Student: The target is a DUF3303 domain-containing protein from Actinomycetota: MSTSFVHHCPWTARGAGIRLPKVLMPLFVAQHRHPPESCSAFLSESELLSRVSATAAARHGIGIEAEALIEVEHRLLLVVEAAEQETVEGFLGFLRQSGELEVLPASTVEEAVERLHVLDESKERGDE

The starting design is a 94-residue minibinder: RRSVEPIVELEVIREDGRDYFGINFLRPYRDGVASVEIFVFDSRGRFAARVYVDSRGRRFAEDVSGRISRRFLERILRKARELLRLFEEYLRSQ

Predicted complex (target, then binder):
Amino acid sequence: MSTSFVHHCPWTARGAGIRLPKVLMPLFVAQHRHPPESCSAFLSESELLSRVSATAAARHGIGIEAEALIEVEHRLLLVVEAAEQETVEGFLGFLRQSGELEVLPASTVEEAVERLHVLDESKERGDE
Amino acid sequence: RRSVEPIVELEVIREDGRDYFGINFLRPYRDGVASVEIFVFDSRGRFAARVYVDSRGRRFAEDVSGRISRRFLERILRKARELLRLFEEYLRSQ
């Protein structure tokens, strides 16, 4: 295991539909937001990022695929790979002590279209 | 009247021969406001852009990396507005 931890982003082949990285676990998106008072008084940005580092996540069986830090809004967004949502909640649950945490399963575009699209209520000849 | 959960969807966005990833957050009404927020990442997973629209007509778009053209931001913003319309139709059907 060298220092070459350039994670192949599973996104690079998506849209193409031919070959995808072997993503064996579901994806989740976690978002945390805390009041500015909590940030300046209790957790700095660097302490927060340390606690949710790739190394820390790996100990919980979580792969971090992408991260967005929005400093002026005190928001952190993580795209993670994990076996179950409960795994992500267990790793990130401490964030609820200083703010809000939302963990949602991430859908592919096709799955999301099925949930939003009227066609999921398929018009059959009906049941007469 | 029933509470609908937020929806998060993943999307590949192609622009000028490059692939980007969109993370589309669709949030049902909260205090009378439904919204769509799109986080855009480049192919290396770096945060590149963010757009927001809501049911009260607020919107913004931000070039986070400093390398996202105005035209691309406008395209993403139009996508967010279209997603919001579709989502609001869905919410009315619930």

Where do they meet?

Tutor: The site is a largely nonpolar face of the target's sheet, including Val29, Ala68, Ile70, Leu77, Val79 and Leu104, plus an adjoining loop and helix. Binder Val8, Ile23, Phe25, Phe39, Phe41 and Phe47 cover that face, and the binder's first strand makes backbone hydrogen bonds with target Ser107 and Val109. Binder Arg27, Glu37 and Arg50 form salt bridges with target Glu102, Arg75 and Glu73, respectively. All structures and binding effects here are computed estimates, untested by experiment.

Student: What happens with E11Y, F41D and R50Q?

Tutor: Computed binding goes down sharply, so the starting design stays. Binder Glu11 originally touches target Val109, Phe41 covers target Ala66 and Ala68, and Arg50 lies against target Ile70 while pairing with Glu73. The variant cannot be placed reliably, so its contacts are unknown. A charge facing two alanines and a missing salt bridge could both hurt, but the swaps aren't separated.

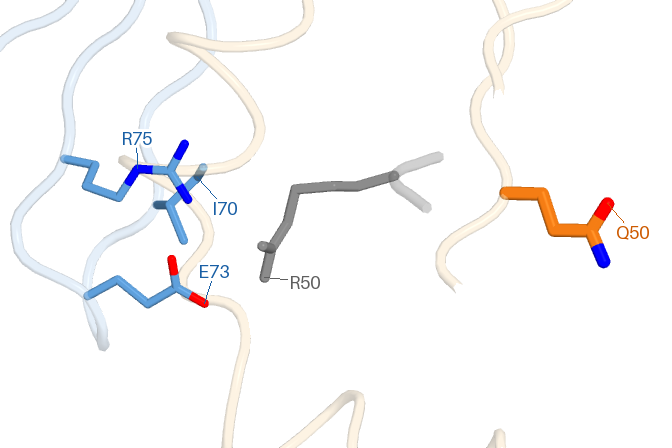
R50Q is overlaid on the earlier pose, with the old side chain gray, the new one orange, and target Ile70, Glu73 and Arg75 blue. In every panel, a dashed line is a polar contact in that particular model; the text counts only contacts that most of the models share.

Student: How about E5G, E9F and R27Q?

Tutor: Computed binding goes up, making this the running best. On the binder's first strand, Glu9 meets only target Ala112, whereas Phe9 also reaches Ser107 and Val109, a mostly nonpolar patch that plausibly suits a ring. Binder Gly5 now grazes target Arg115, and Gln27 gives up the salt bridge to Glu102. As the pose shifts, binder Leu86 gains target Val118 and Leu10 loses its backbone bond to target Val109. The credit belongs to the three swaps together.

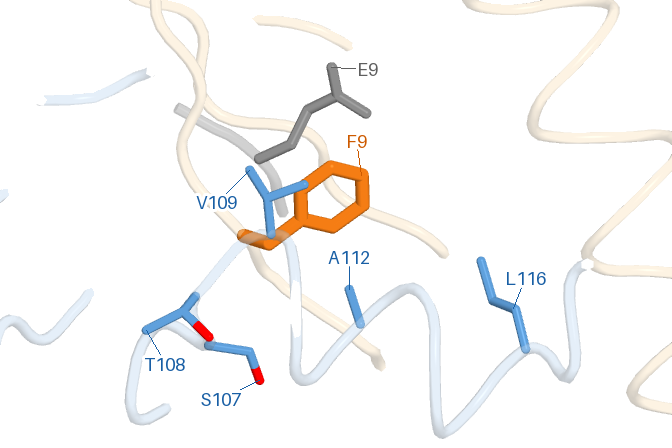
E9F is shown with target Ser107, Val109 and Ala112.

Student: What do R50K, Y90E and Q94H do on that background?

Tutor: They send computed binding far down. Binder Lys50 keeps the salt bridge to target Glu73 but loses Ile70. On the binder's helix, Tyr90 rests against target Arg115, Leu116 and His117; Glu90 meets Leu116 and Leu119 and sits near Asp120, a like charge. Binder His94 only brushes target Leu119. Lost packing and repulsion may both contribute.

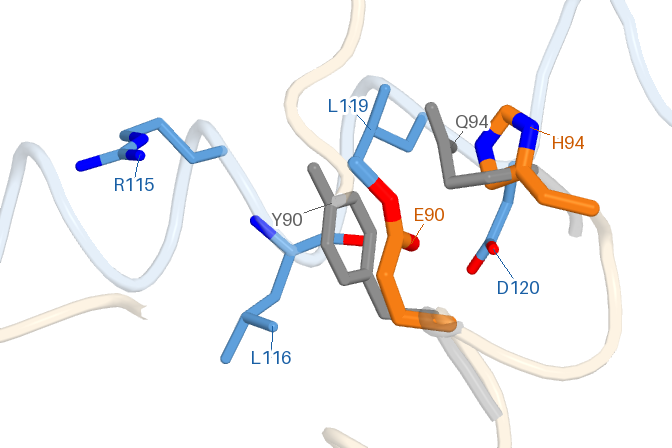
Y90E and Q94H appear near target Arg115, Leu116, Leu119 and Asp120, with the old binder overlaid on the new pose.

Student: And I68V alone?

Tutor: Computed binding goes down, and the swap is dropped. Neither side chain at this binder loop position holds a contact with the target. The pose moves, but the contacts don't explain the loss.

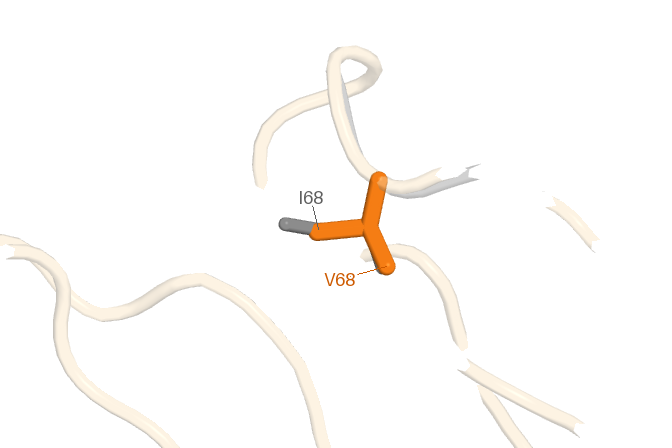
I68V is shown with the old binder overlaid on the new pose and no target residue nearby.

Student: What does G45Y do?

Tutor: It brings computed binding down. Gly45, in a binder loop, skims target Glu65, Ala66 and Glu67. Tyrosine instead reaches target Ala16, Gly17 and Ile18, hydrogen bonding to the Ile18 backbone. Meanwhile binder Phe25 gains target Gln31 and binder Leu10 loses target Ala106. Perhaps accommodating the ring pushes the binder into a poorer position.

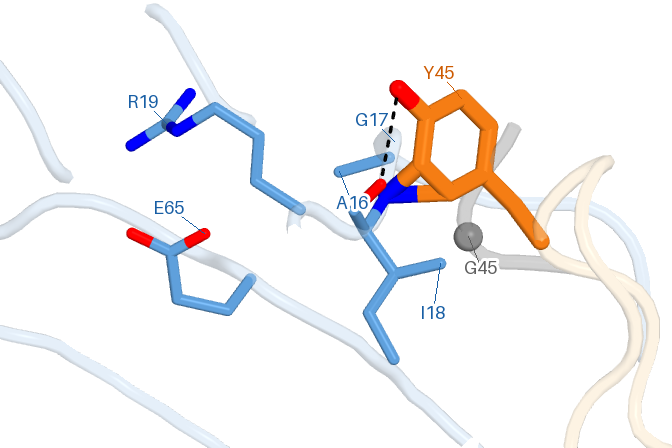
G45Y is shown with target Ala16, Gly17, Ile18 and Glu65.

Student: What about V12Y, G45S and R50I?

Tutor: Computed binding goes down steeply, and no dependable pose emerges. In the running best, binder Val12 touches target Trp11 and Ala13, and Gly45 lies near target Glu65, so larger residues might crowd either place. Binder Ile50 also cannot replace arginine's salt bridge to target Glu73. Which matters most is unclear.

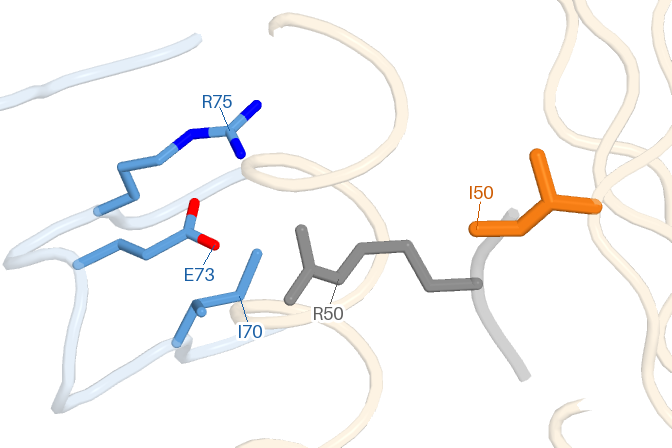
R50I is overlaid on the earlier pose beside target Ile70, Glu73 and Arg75.

Student: How does the variant with F9N, E89L and Y90L fare?

Tutor: Its computed binding goes a long way down. Binder Asn9 keeps target Val109 and Ala112 but loses Ser107. Binder Leu90 keeps target Leu116, trading Arg115 and His117 for Leu119, while position 89 makes no lasting contact either way. Binder Ile7, Leu10 and Leu26 also lose packing as the pose changes. Removing two aromatic rings from around the target helix is a plausible cause.

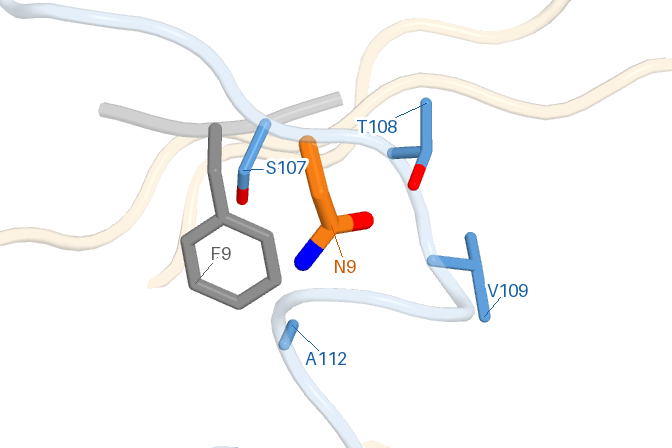
F9N is shown with target Ser107, Val109 and Ala112.

Student: And L10A?

Tutor: Computed binding goes up, and Ala10 joins the running best. On the binder's first strand, Leu10 contacts target Trp11, Leu27 and Ala106. Alanine gives those up and makes a backbone hydrogen bond with target Ser107, while binder Phe41 gains target Val79 in the shifted pose. The smaller side chain may let the strand and sheet settle more comfortably, which could outweigh the lost packing.

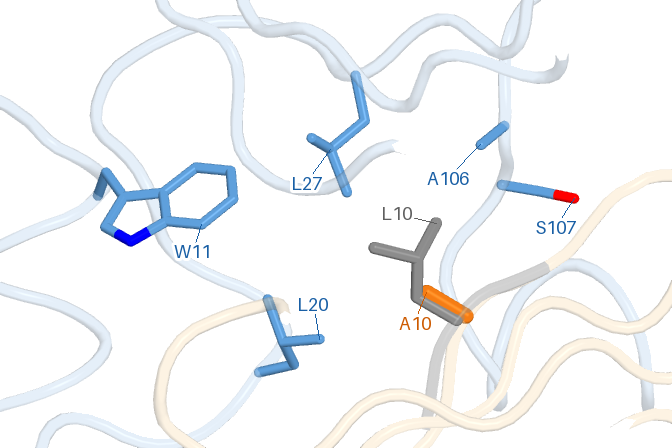
L10A is shown with target Trp11, Leu27, Ala106 and Ser107.

Student: What does E89R do from there?

Tutor: Computed binding is about level, so the swap isn't kept. Glu89 on the binder's helix has no regular partner, and arginine only grazes target His117, probably too lightly to matter.

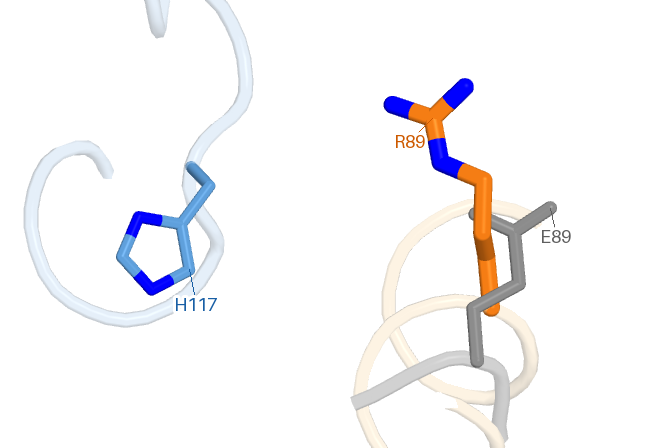
E89R is shown with target His117.

Student: What about E37Q, R50M and F87W?

Tutor: Together they take computed binding sharply down. Both salt bridges at one edge disappear: binder Gln37 just brushes target Arg75, and Met50 leaves target Ile70 and Glu73. Binder Trp87, like the phenylalanine, hardly reaches target Leu116. Binder Phe41, Leu86 and Tyr90 also lose contacts, though Tyr90 gains target Leu119. The charge pairs look valuable, but neither is changed alone.

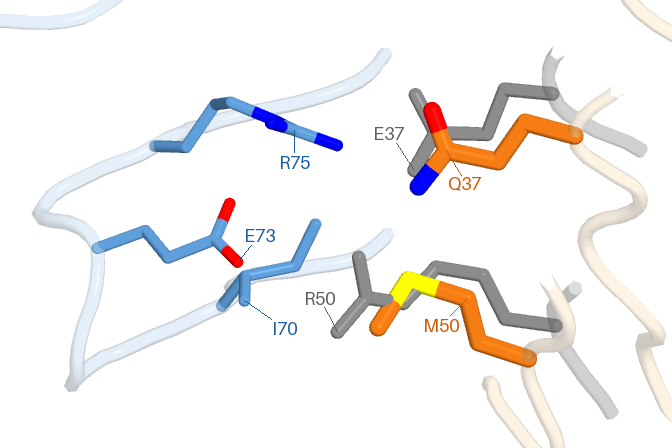
R50M and E37Q are shown with target Ile70, Glu73 and Arg75.

Student: And F21Y?

Tutor: Computed binding goes down heavily, for one added hydroxyl. In the running best, Phe21 on the binder's second strand meets target Ala66; tyrosine meets Trp11 and Thr12 instead. The binder shifts, its Ile23 gaining target Trp11 and its Phe41 losing target Val79. A hydroxyl is costly to bury without a partner, which may force this rearrangement.

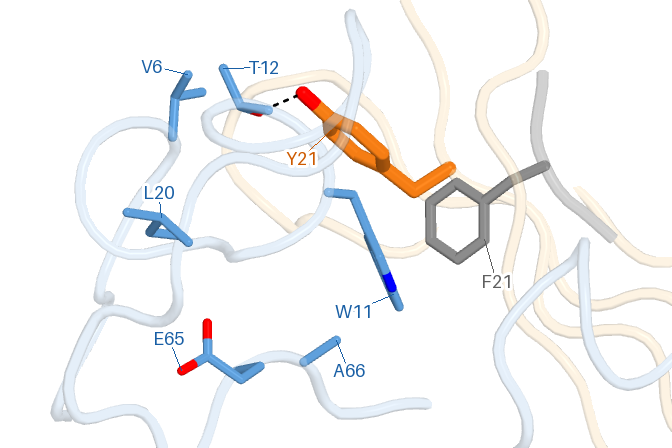
F21Y is shown with target Trp11, Thr12 and Ala66.

Student: How does Y52R fare?

Tutor: It leaves computed binding about where it is. Tyr52, on the binder's fourth strand, has no stable target contact. Arginine forms a salt bridge with target Glu73 but also approaches Arg75, so attraction and repulsion may cancel. Tyr52 stays.

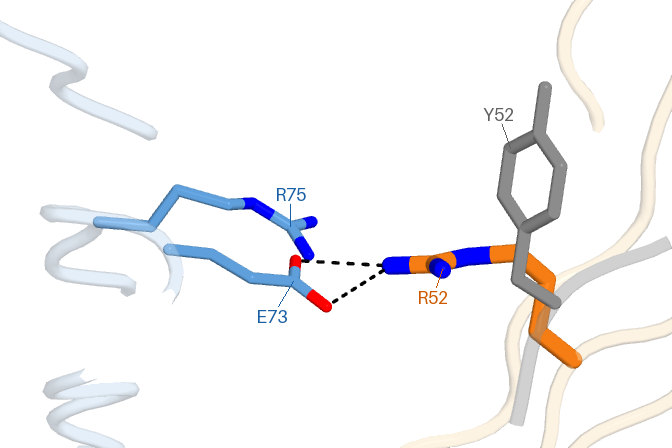
Y52R is shown with target Glu73 and Arg75.

Student: What about R2L, G45N and E82R?

Tutor: There is no real change in computed binding, and none is kept. Binder Asn45 replaces glycine's glancing contacts with a hydrogen bond to the backbone of target Glu65. Binder Arg82 newly skims target Glu121 and Glu128, and position 2 stays off the interface. The added bond brings no evident gain in this company.

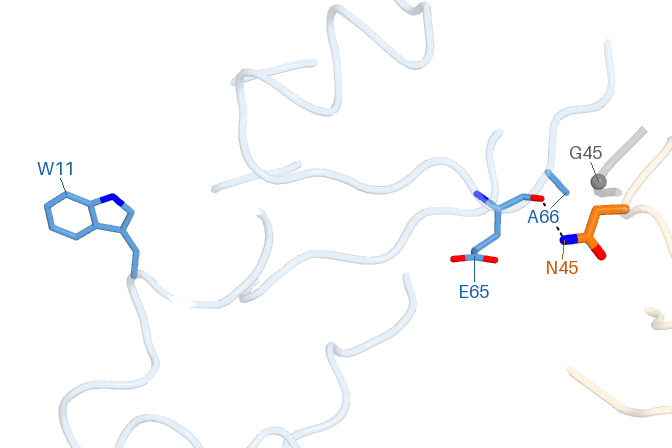
G45N is shown with target Trp11, Glu65 and Ala66.

Student: And F25M, G45N and E89R?

Tutor: With these, computed binding goes up, and all three enter the running best. On the binder's second strand, Phe25 touches target Leu104, whereas Met25 touches Val29; a flexible nonpolar chain may fit the sheet better as the pose adjusts. Binder Asn45 lies against target Glu65 and bonds to its backbone, and Arg89 brushes target Val118. The earlier level results with G45N and E89R make F25M a tempting explanation, but no variant isolates it, and the swaps may cooperate.

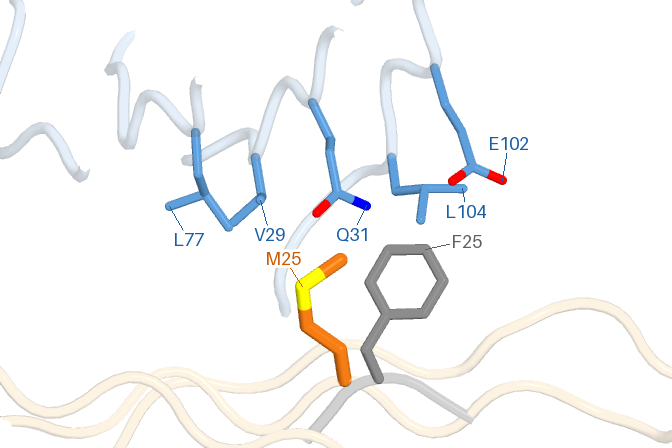
F25M is shown with target Val29, Leu77 and Leu104.

Student: What does S35I do to that design?

Tutor: Computed binding holds steady, and Ser35 stays. Neither residue engages the target from this spot on the binder's third strand, so the added nonpolar surface seems to go unused.

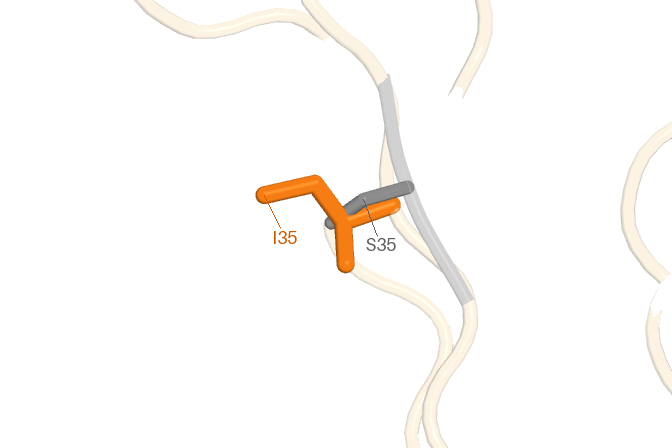
S35I is shown with no target residue close enough to draw.

Student: How about I23E, E37Y and F60V?

Tutor: Computed binding goes down drastically, leaving no trustworthy pose. In the running best, binder Ile23 sits on target Val29 and Val79, Glu37 pairs with target Arg75, and Phe60 grazes target Glu73. Burying a carboxylate against valines and removing a salt bridge are both likely costs, though their shares are unknown.

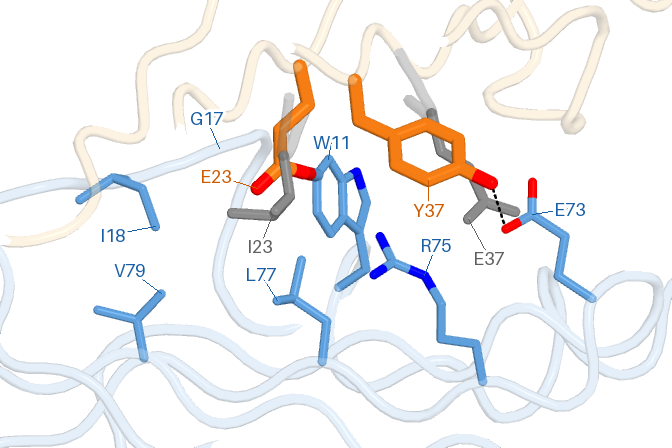
I23E and E37Y are shown with target Trp11, Arg75, Leu77 and Val79.

Student: What happens with R2L, Y52R and S55N?

Tutor: Computed binding hardly moves, so the running best stands. Binder Arg52 again gains target Glu73 while nearing the like charge of Arg75. Binder loop positions 2 and 55 have no persistent contact before or after.

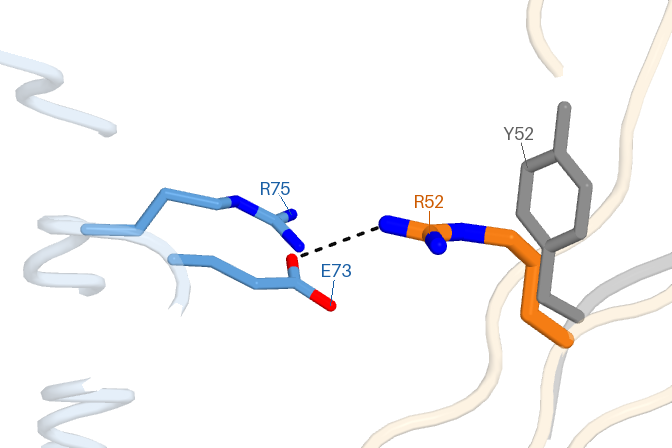
Y52R is shown beside target Glu73 and Arg75.

Student: And V4I?

Tutor: Computed binding is essentially unchanged, and Val4 stays. Neither residue in this binder loop settles against the target, so the extra carbon presumably has nothing to cover.

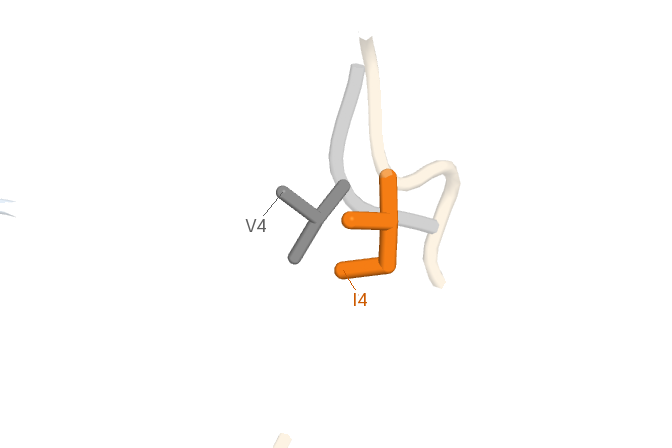
V4I is shown with no target residue nearby.

Student: Which design comes out best overall?

Tutor: The one carrying E5G, E9F, L10A, F25M, R27Q, G45N and E89R: RRSVGPIVFAEVIREDGRDYFGINMLQPYRDGVASVEIFVFDSRNRFAARVYVDSRGRRFAEDVSGRISRRFLERILRKARELLRLFERYLRSQ

Its computed binding is far above the starting design's, and its interface is predicted with confidence.

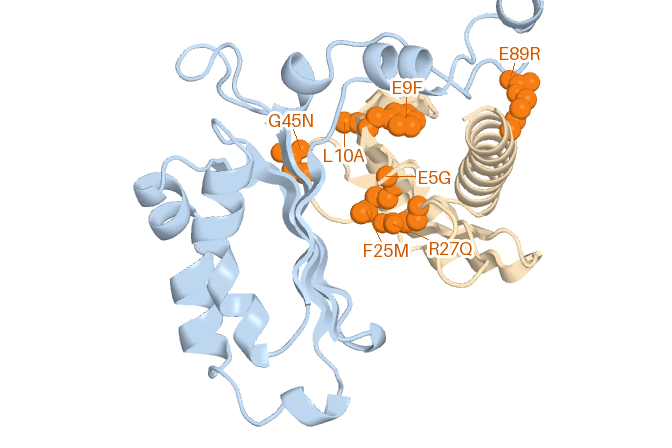
The whole final complex shows the target in pale blue, the binder in pale orange, and side chains that differ from the start as orange spheres.

Student: So what does this target want from a binder?

Tutor: The predictions favor nonpolar side chains over the target's sheet, supplied by binder Val8, Ile23, Met25, Phe39, Phe41 and Phe47, with Phe21 beside target Trp11. They favor a first strand bonded to target Ser107, with a small alanine at binder position 10. Along the target helix, the best design has aromatic Phe9 and Tyr90, supported by Ile7 and Leu26. At the edges, binder Glu37 and Arg50 pair with target Arg75 and Glu73, and binder Asn45 bonds to the backbone of target Glu65.

Single swaps argue against tyrosine at binder position 21 especially, and also against tyrosine at 45 and valine at 68. Combined swaps suggest, less certainly, avoiding acids at 23 and 41, loss of the rings at 9 and 90, and replacement of Glu37 or Arg50. A further positive charge at binder position 52, close to target Arg75, offers no predicted gain.